# Fitting an antibody to a cysteine-rich KTR domain

The starting design is an antibody Fv that sits mostly against the loops of its target, a cysteine-rich KTR domain-containing protein from Eubacteriales. All structures and outcomes here are computed predictions, untested by experiment.

Target: MQRAAKPAKLAVKNGWIICPVCKQRTHQHVGPNVEAKGLELWCHRCKTVHVVNIVGGQCFLVSPCR

Starting design: VH: QVQLVQSGAEVKKPGSSVKVSCKASGGNFRRSPTSWVRQAPGQGLEWMGWILPILGRTNYAQKFQGRVIITADESSNTAYMELNSLKSEDTAVYYCAKEELNDDDDDDDDPVEGLFIWGQGTMVTVSS VL: DIVLTQTPLSLPVSLGDQASISCRSSQSLLDSYGNTFLHWYLQKPGQSPKLLIYKYSNRLSGVPDRFSGSGSGTDFTLKISRVEAEDLGVYFCSQDGNTLHITFGAGTKLELK

Predicted complex (target, then binder):
């Protein structure tokens, strides 16, 4: 049975999304008014792409990194 | 700080394979890529590929696709680059290199980017 | 892949000269976040390359202020205001932007006349 569909919440530090793989700050800022659905978040440090939803100053992982 | 120490020089015959090691002392080996870059005598730098150990994920330059295998052993903090079907034009110094990662509690919001940490290089000579 | 073209390939100088090295990219290096991941390395004879400047204009700690990087989009320049003996060697530009592949320019050899 697959895990429940609740998306994993990514860490945010000083308004910046933290890559869940390398734990380094990405270049994506999340202010309280930023909204995105299905955004491909690039982590330059570890060369991974994460599909995320951004709402209310929070970031949710939509799919595993590629 | 973080250091990369590579295996010693090798002399190989055409058609054989070589496997070069790169041991990281310190740093977060598993969570950051290790790149391999080579330099033929008197020539420029040529990126070969990288590995991200935590995912086991590799990416190779097109030129080396099918001949290069990059692996990592997290228990020893060691990356490996294996190059198969060696030819004389594969004679080069082979480097491993990494970016420096910040500690998770660091106040610095503008980290150094680029290949800051380099191994000492491994000379591989392919001759008949 | 992104091609980086360096000019000149050889730059003979006298100590104390100003030196200027160009790196041109086959496509813009400005990403959607406003970053440009163009870096400069120096390789002295018999040594591994060393990072000097990251994101086209940021000097690494310990790099003398006579080194400066500038540029935008596709055109980048490394300048040395007064060349010293320890500055001799081969300079490489490199990019590792939003692509999975890292590429290098062919190198510029800074050497004495």

Numbering is sequential along each chain. Antibody residues are labelled heavy or light, and all others are the target's.

The heavy loops reach V21, K23 to R25, R45 to K47, and the target's tail. The light loops gather around H27, W42 and H44. Salt bridges join heavy E99 to R45 and light D96 to K47.

## 1. Heavy R31Y/light N98H

Heavy R31 hydrogen-bonds to the V21 backbone and lies against the similarly charged K23, while light N98 grazes W42. How do these changes affect complex formation?

Result: It is predicted to be strongly disfavoured, with no reliable pose. Losing the arginine's hydrogen bond may matter, but neither change is isolated.

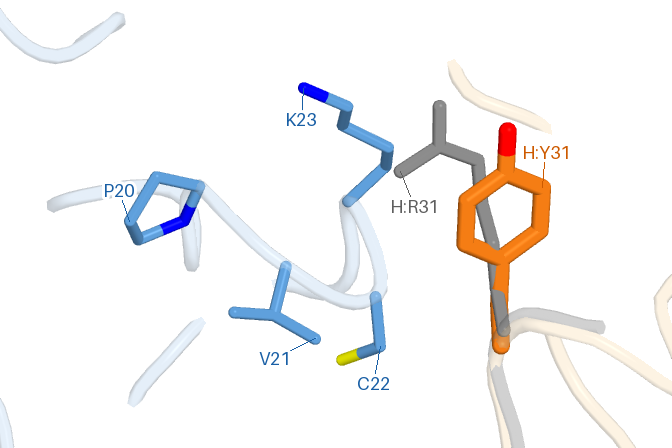
Heavy R31Y near P20, V21, C22 and K23, with the old side chain gray, the new one orange and target residues blue. These views use one predicted model apiece and draw its polar contacts as dashes; only those that persist from model to model count as bonds in the text.

## 2. Heavy L52F

Heavy L52 rests against C46. How does a phenylalanine version compare?

Result: It is predicted to bind far more weakly than the start and finds no convincing placement. The ring may be awkward in these surroundings, though no contacts confirm that.

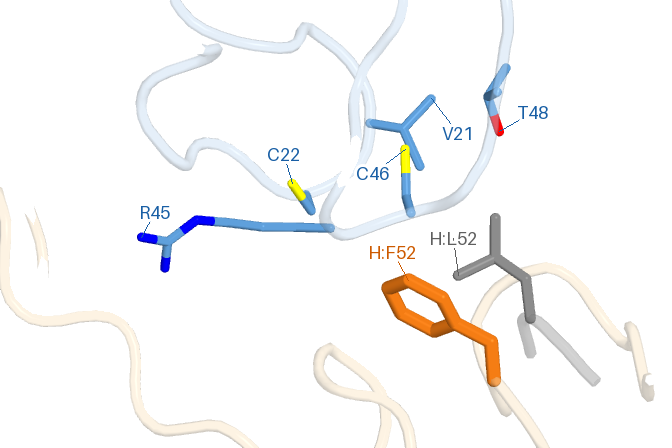
Heavy L52F near target V21, C22, R45, C46 and T48.

## 3. Heavy I54W/heavy R57W

Heavy I54 brushes V21, while heavy R57 lies along R66 and hydrogen-bonds to the K47 and R66 backbones. Are two tryptophans harmful or helpful?

Result: Very harmful, the prediction suggests, and the pose becomes uncertain. Added bulk or lost hydrogen bonds could be responsible.

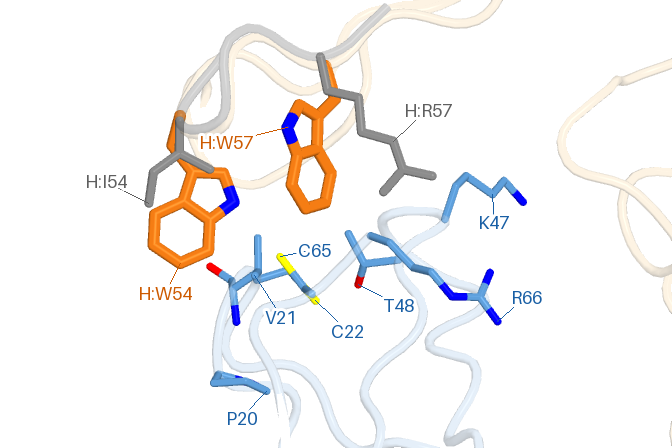
Heavy I54W/heavy R57W overlaid on the earlier pose, near target V21, K47 and R66.

## 4. Heavy E113Y/light N98G

Heavy E113 hydrogen-bonds to H27 and H44 and leans on R45, while light N98 skims W42. Which way, if any, does binding move?

Result: Upward, as modelled, making this the best design so far. Heavy Y113 keeps the H27 bond and lies against H27 and R45, while light G98 makes no lasting contact. The ring's extra surface may outweigh hydrogen bonds lost here and nearby, although the glycine could also contribute.

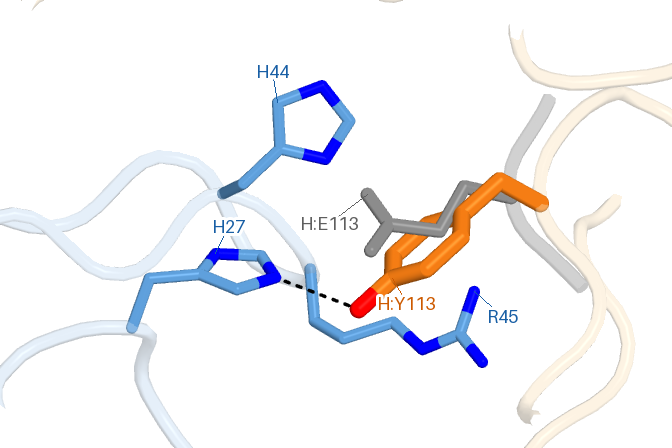
Heavy E113Y among target H27, H44 and R45.

## 5. Light D96I

Light D96 forms a salt bridge with K47 and hydrogen-bonds to H44 through both backbone and side chain. What does isoleucine do to complex formation?

Result: The complex is predicted to be heavily disfavoured, with no dependable pose. A likely reason is that a hydrocarbon side chain offers neither charge nor hydrogen bonds.

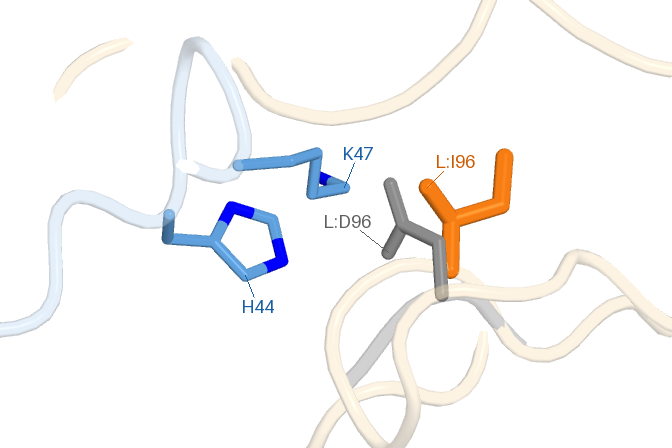
Light D96I overlaid on the earlier pose, beside target H44 and K47.

## 6. Light D96M

Light D96, the partner of H44 and K47, now becomes a flexible methionine. How does binding compare?

Result: It is expected to be much weaker, and no clear pose emerges. Branched and unbranched replacements both fail, which points to lost polarity more than shape.

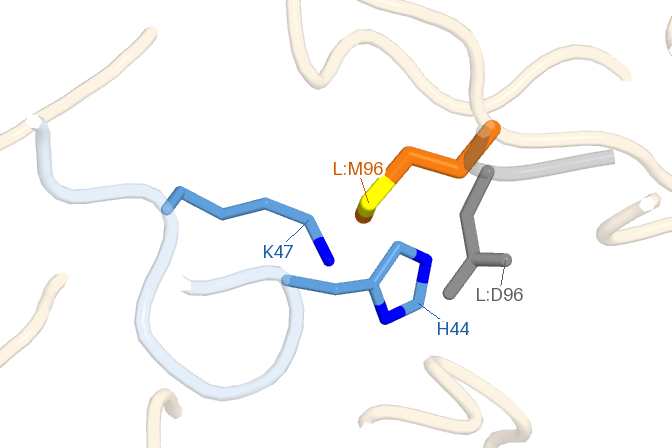
Light D96M overlaid on the earlier pose, beside target H44 and K47.

## 7. Heavy P33L/heavy P111A

Heavy P33 sits against C46, and heavy P111 just reaches R45. Does replacing both prolines help or harm?

Result: It helps greatly in the prediction, and both changes are kept. Heavy L33 spans C46 and K47, while heavy A111 stays marginal. Elsewhere, heavy D108 gains contact with R25 and heavy Y113 with H44. Better filling by leucine, a freer CDR-H3 loop, or both could explain the gain.

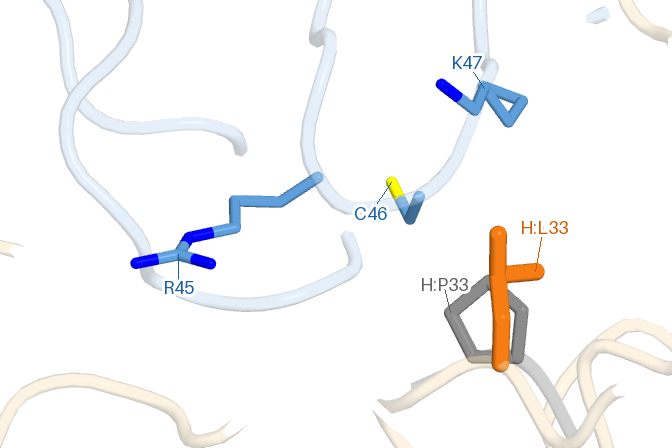
Heavy P33L beside target R45, C46 and K47.

## 8. Light L100R

Light L100 leans on W42. Where does arginine take binding?

Result: Predicted binding rises, and the change joins the best design so far. Light R100 keeps W42, lies against K47 and hydrogen-bonds to the K47 and R66 backbones. Light Y33 trades a bond with Q28 for one with the W42 backbone. Arginine's stem probably stands in for leucine while its tip reaches backbone oxygens.

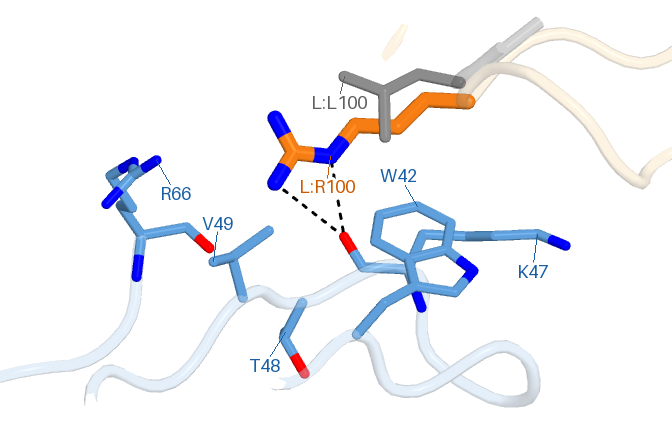
Light L100R near target W42, K47 and R66.

## 9. Light R100E

Light R100 touches W42 and bonds to the K47 and R66 backbones. How does reversing its charge affect complex formation?

Result: It is predicted to be disfavoured. Light E100 only grazes W42 and K47, although heavy R57 picks up a K47 backbone bond. Glutamate's side chain cannot donate hydrogen bonds to backbone oxygens, which plausibly explains the decline.

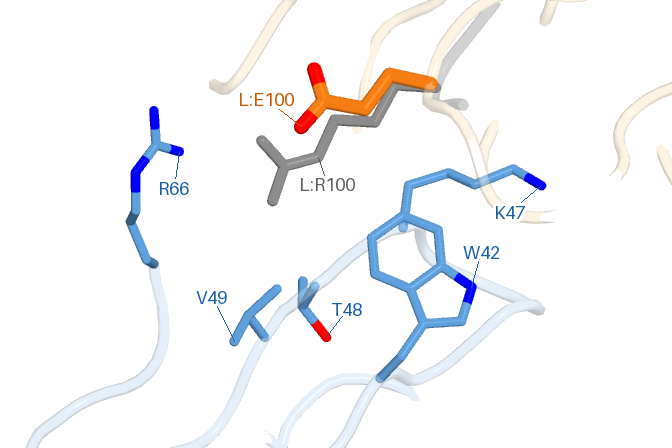
Light R100E near target W42, K47 and R66.

## 10. Heavy L101I

Heavy L101 rests on Q24. How does its isomer compare?

Result: It is modelled to bind about as well, so leucine stays. Isoleucine also meets Q24, suggesting that branching matters little here.

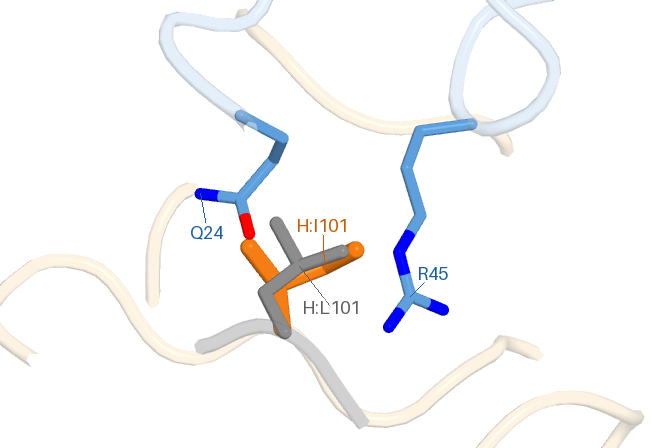
Heavy L101I beside target Q24 and R45.

## 11. Heavy L33I

Heavy L33 covers C46 and K47. Is isoleucine harmful or helpful?

Result: Neither, by this prediction, and leucine is retained. Isoleucine covers the same residues, so either hydrophobic shape seems to fit.

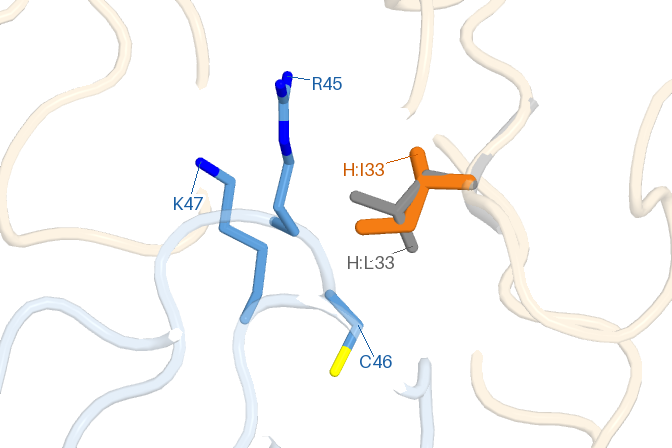
Heavy L33I beside target R45, C46 and K47.

## 12. Heavy L52I/light D96A

Heavy L52 contacts C46, while light D96 holds H44 and K47. In which direction does binding go?

Result: Sharply downward, as computed, with no trustworthy pose. Given designs 5 and 6, the missing aspartate is the likelier cause, though heavy L52I may contribute.

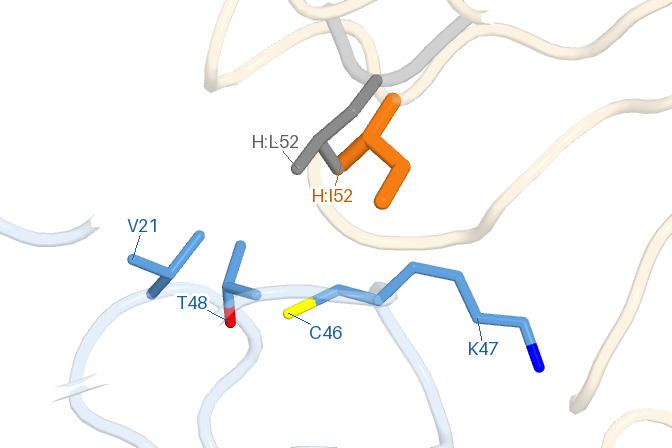
Heavy L52I overlaid on the earlier pose, near target V21, C46, K47 and T48.

## 13. Heavy L33D/heavy N102F

Heavy L33 lies across C46 and K47. Heavy N102 hydrogen-bonds to R45 and, through its backbone, to Q24. What happens to complex formation?

Result: It is predicted to be strongly disfavoured. Heavy D33 hardly reaches R45, C46 and K47, and heavy F102 keeps the Q24 bond but loses R45. Both lost hydrophobic contact and the missing hydrogen bond could count.

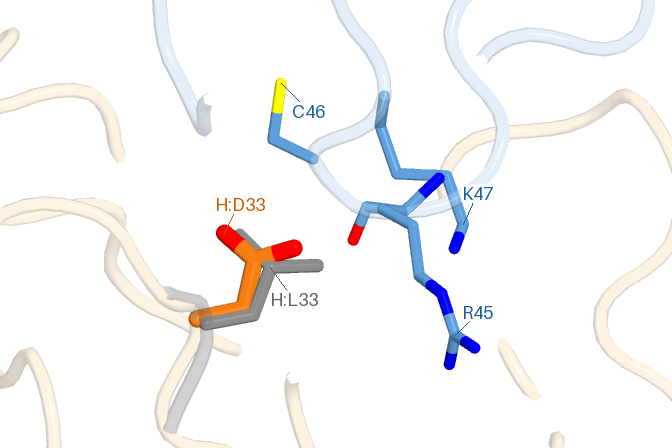
Heavy L33D beside target R45, C46 and K47.

## 14. Light F37Y

Light F37 sits against H27 and H44. How does binding compare with a hydroxyl added?

Result: Predicted binding is about the same, so phenylalanine stays. Light Y37 keeps H44 and hydrogen-bonds to H27, but heavy Y113 loses its hold on H27. The gain and loss may cancel.

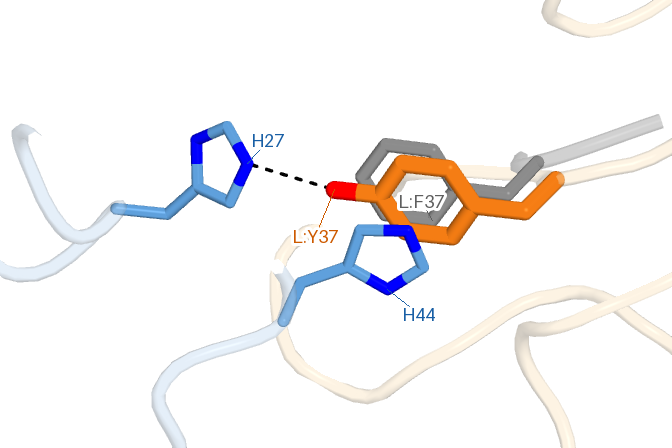
Light F37Y beside target H27 and H44.

## 15. Heavy R31Y/light D96I

Heavy R31 bonds to the V21 backbone and touches C22 and K23, while light D96 engages H44 and K47. Does this pair help or harm?

Result: It is predicted to do great harm, leaving the pose unresolved. Light D96I was damaging alone, so this says little about heavy R31Y.

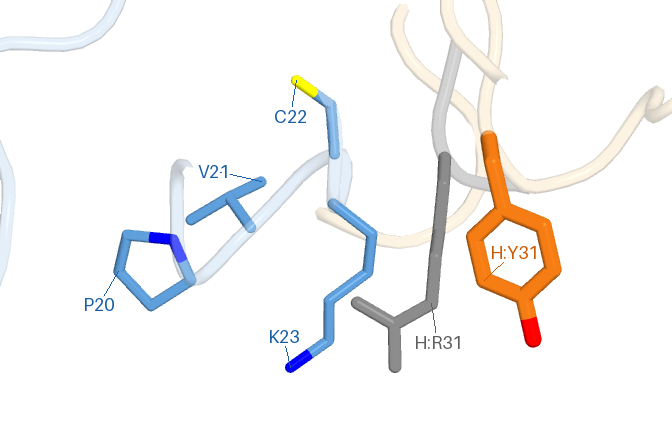
Heavy R31Y overlaid on the earlier pose, near target P20, V21, C22 and K23.

## 16. Light F37H/light D96E

Light F37 contacts H27 and H44, and light D96 bonds to H44 and K47. Which way does binding shift?

Result: Downward, in the prediction. Light H37 hydrogen-bonds to H44 but leaves H27. Light E96 keeps the salt bridge but loses the side-chain bond to H44 and the backbone bond to K47. Retaining the charge may preserve the pose, though the cost cannot be assigned to either change.

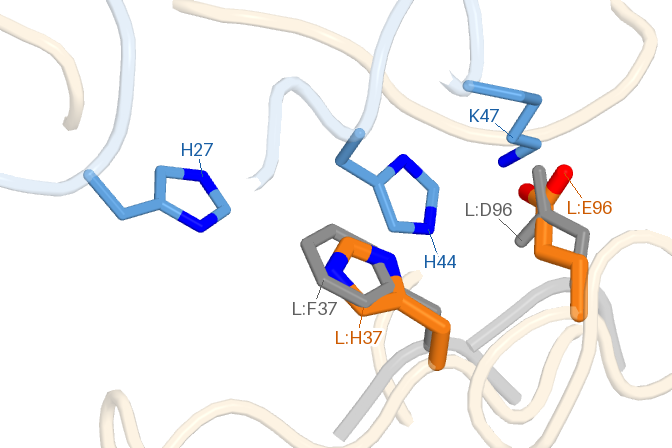
Light F37H/light D96E beside target H27, H44 and K47.

## 17. Light F37T

Light F37 presents its ring to H27 and H44. What does a small threonine mean for complex formation?

Result: It is predicted to be disfavoured. Light T37 makes no consistent contact, and light D96 loses its K47 salt bridge and side-chain bond to H44. The ring therefore seems to support neighbouring interactions too.

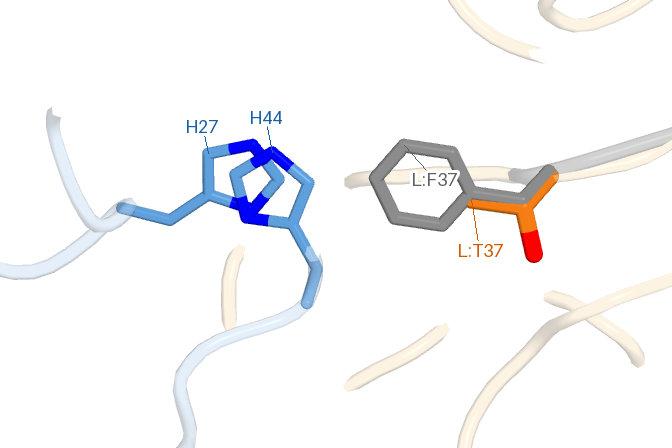
Light F37T beside target H27 and H44.

## 18. Heavy L52F/light R100G

Heavy L52 meets C46, while light R100 engages W42, K47 and R66. How does this design compare with the best so far?

Result: It is expected to bind more weakly. Heavy F52 contacts V21, C22 and C46, so the ring can be accommodated here, despite design 2. Light G100 merely brushes W42 and K47. Losing arginine's bonds probably hurts, but the phenylalanine may too.

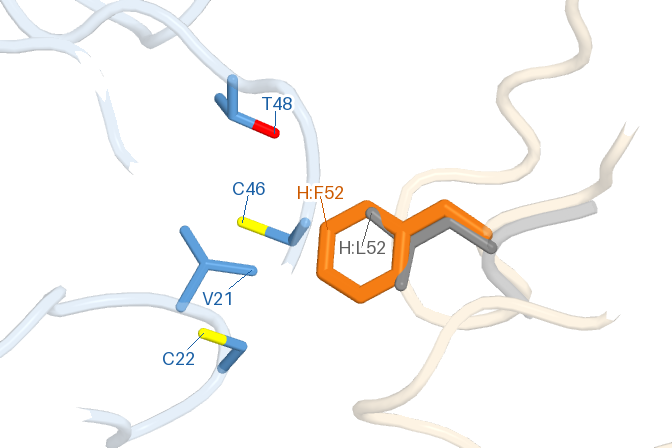
Heavy L52F near target V21, C22, C46 and T48.

## What this target wants

The best overall is design 8, carrying heavy P33L/P111A/E113Y and light N98G/L100R. It has a confidently modelled interface and is predicted to bind far better than the start.

Final design: VH: QVQLVQSGAEVKKPGSSVKVSCKASGGNFRRSLTSWVRQAPGQGLEWMGWILPILGRTNYAQKFQGRVIITADESSNTAYMELNSLKSEDTAVYYCAKEELNDDDDDDDDAVYGLFIWGQGTMVTVSS VL: DIVLTQTPLSLPVSLGDQASISCRSSQSLLDSYGNTFLHWYLQKPGQSPKLLIYKYSNRLSGVPDRFSGSGSGTDFTLKISRVEAEDLGVYFCSQDGGTRHITFGAGTKLELK

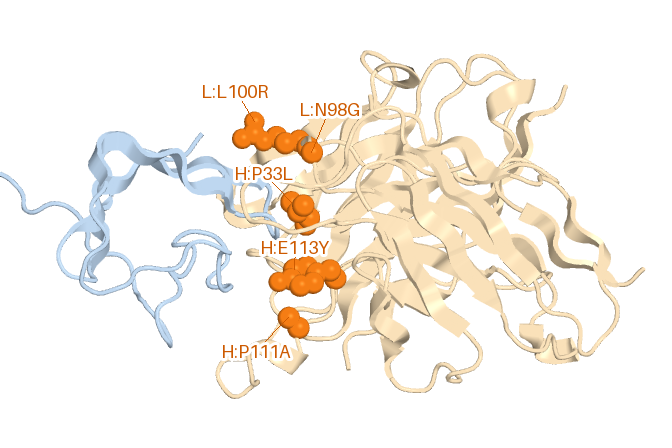
The final complex, with the target pale blue, the antibody pale orange and side chains that differ from the start as orange spheres.

The predictions favour a binder centred on H27 and the stretch from H44 to K47. The clearest preference is aspartate at light 96, pairing with H44 and K47. Around it, they favour phenylalanine or tyrosine at light 37 against the histidines, leucine or isoleucine at heavy 33 over C46 and K47, and arginine at light 100 to reach the target's backbone.

Tyrosine at heavy 113 and the hydrogen bonds of heavy R31, R57 and N102 also look worth keeping, though that evidence comes from paired changes. The predictions argue against nonpolar residues at light 96, a small side chain at light 37, an acid at light 100 and possibly heavy 33, and probably extra bulk at heavy 52. Even on this positively charged surface, an acid seems useful only where it meets a specific partner.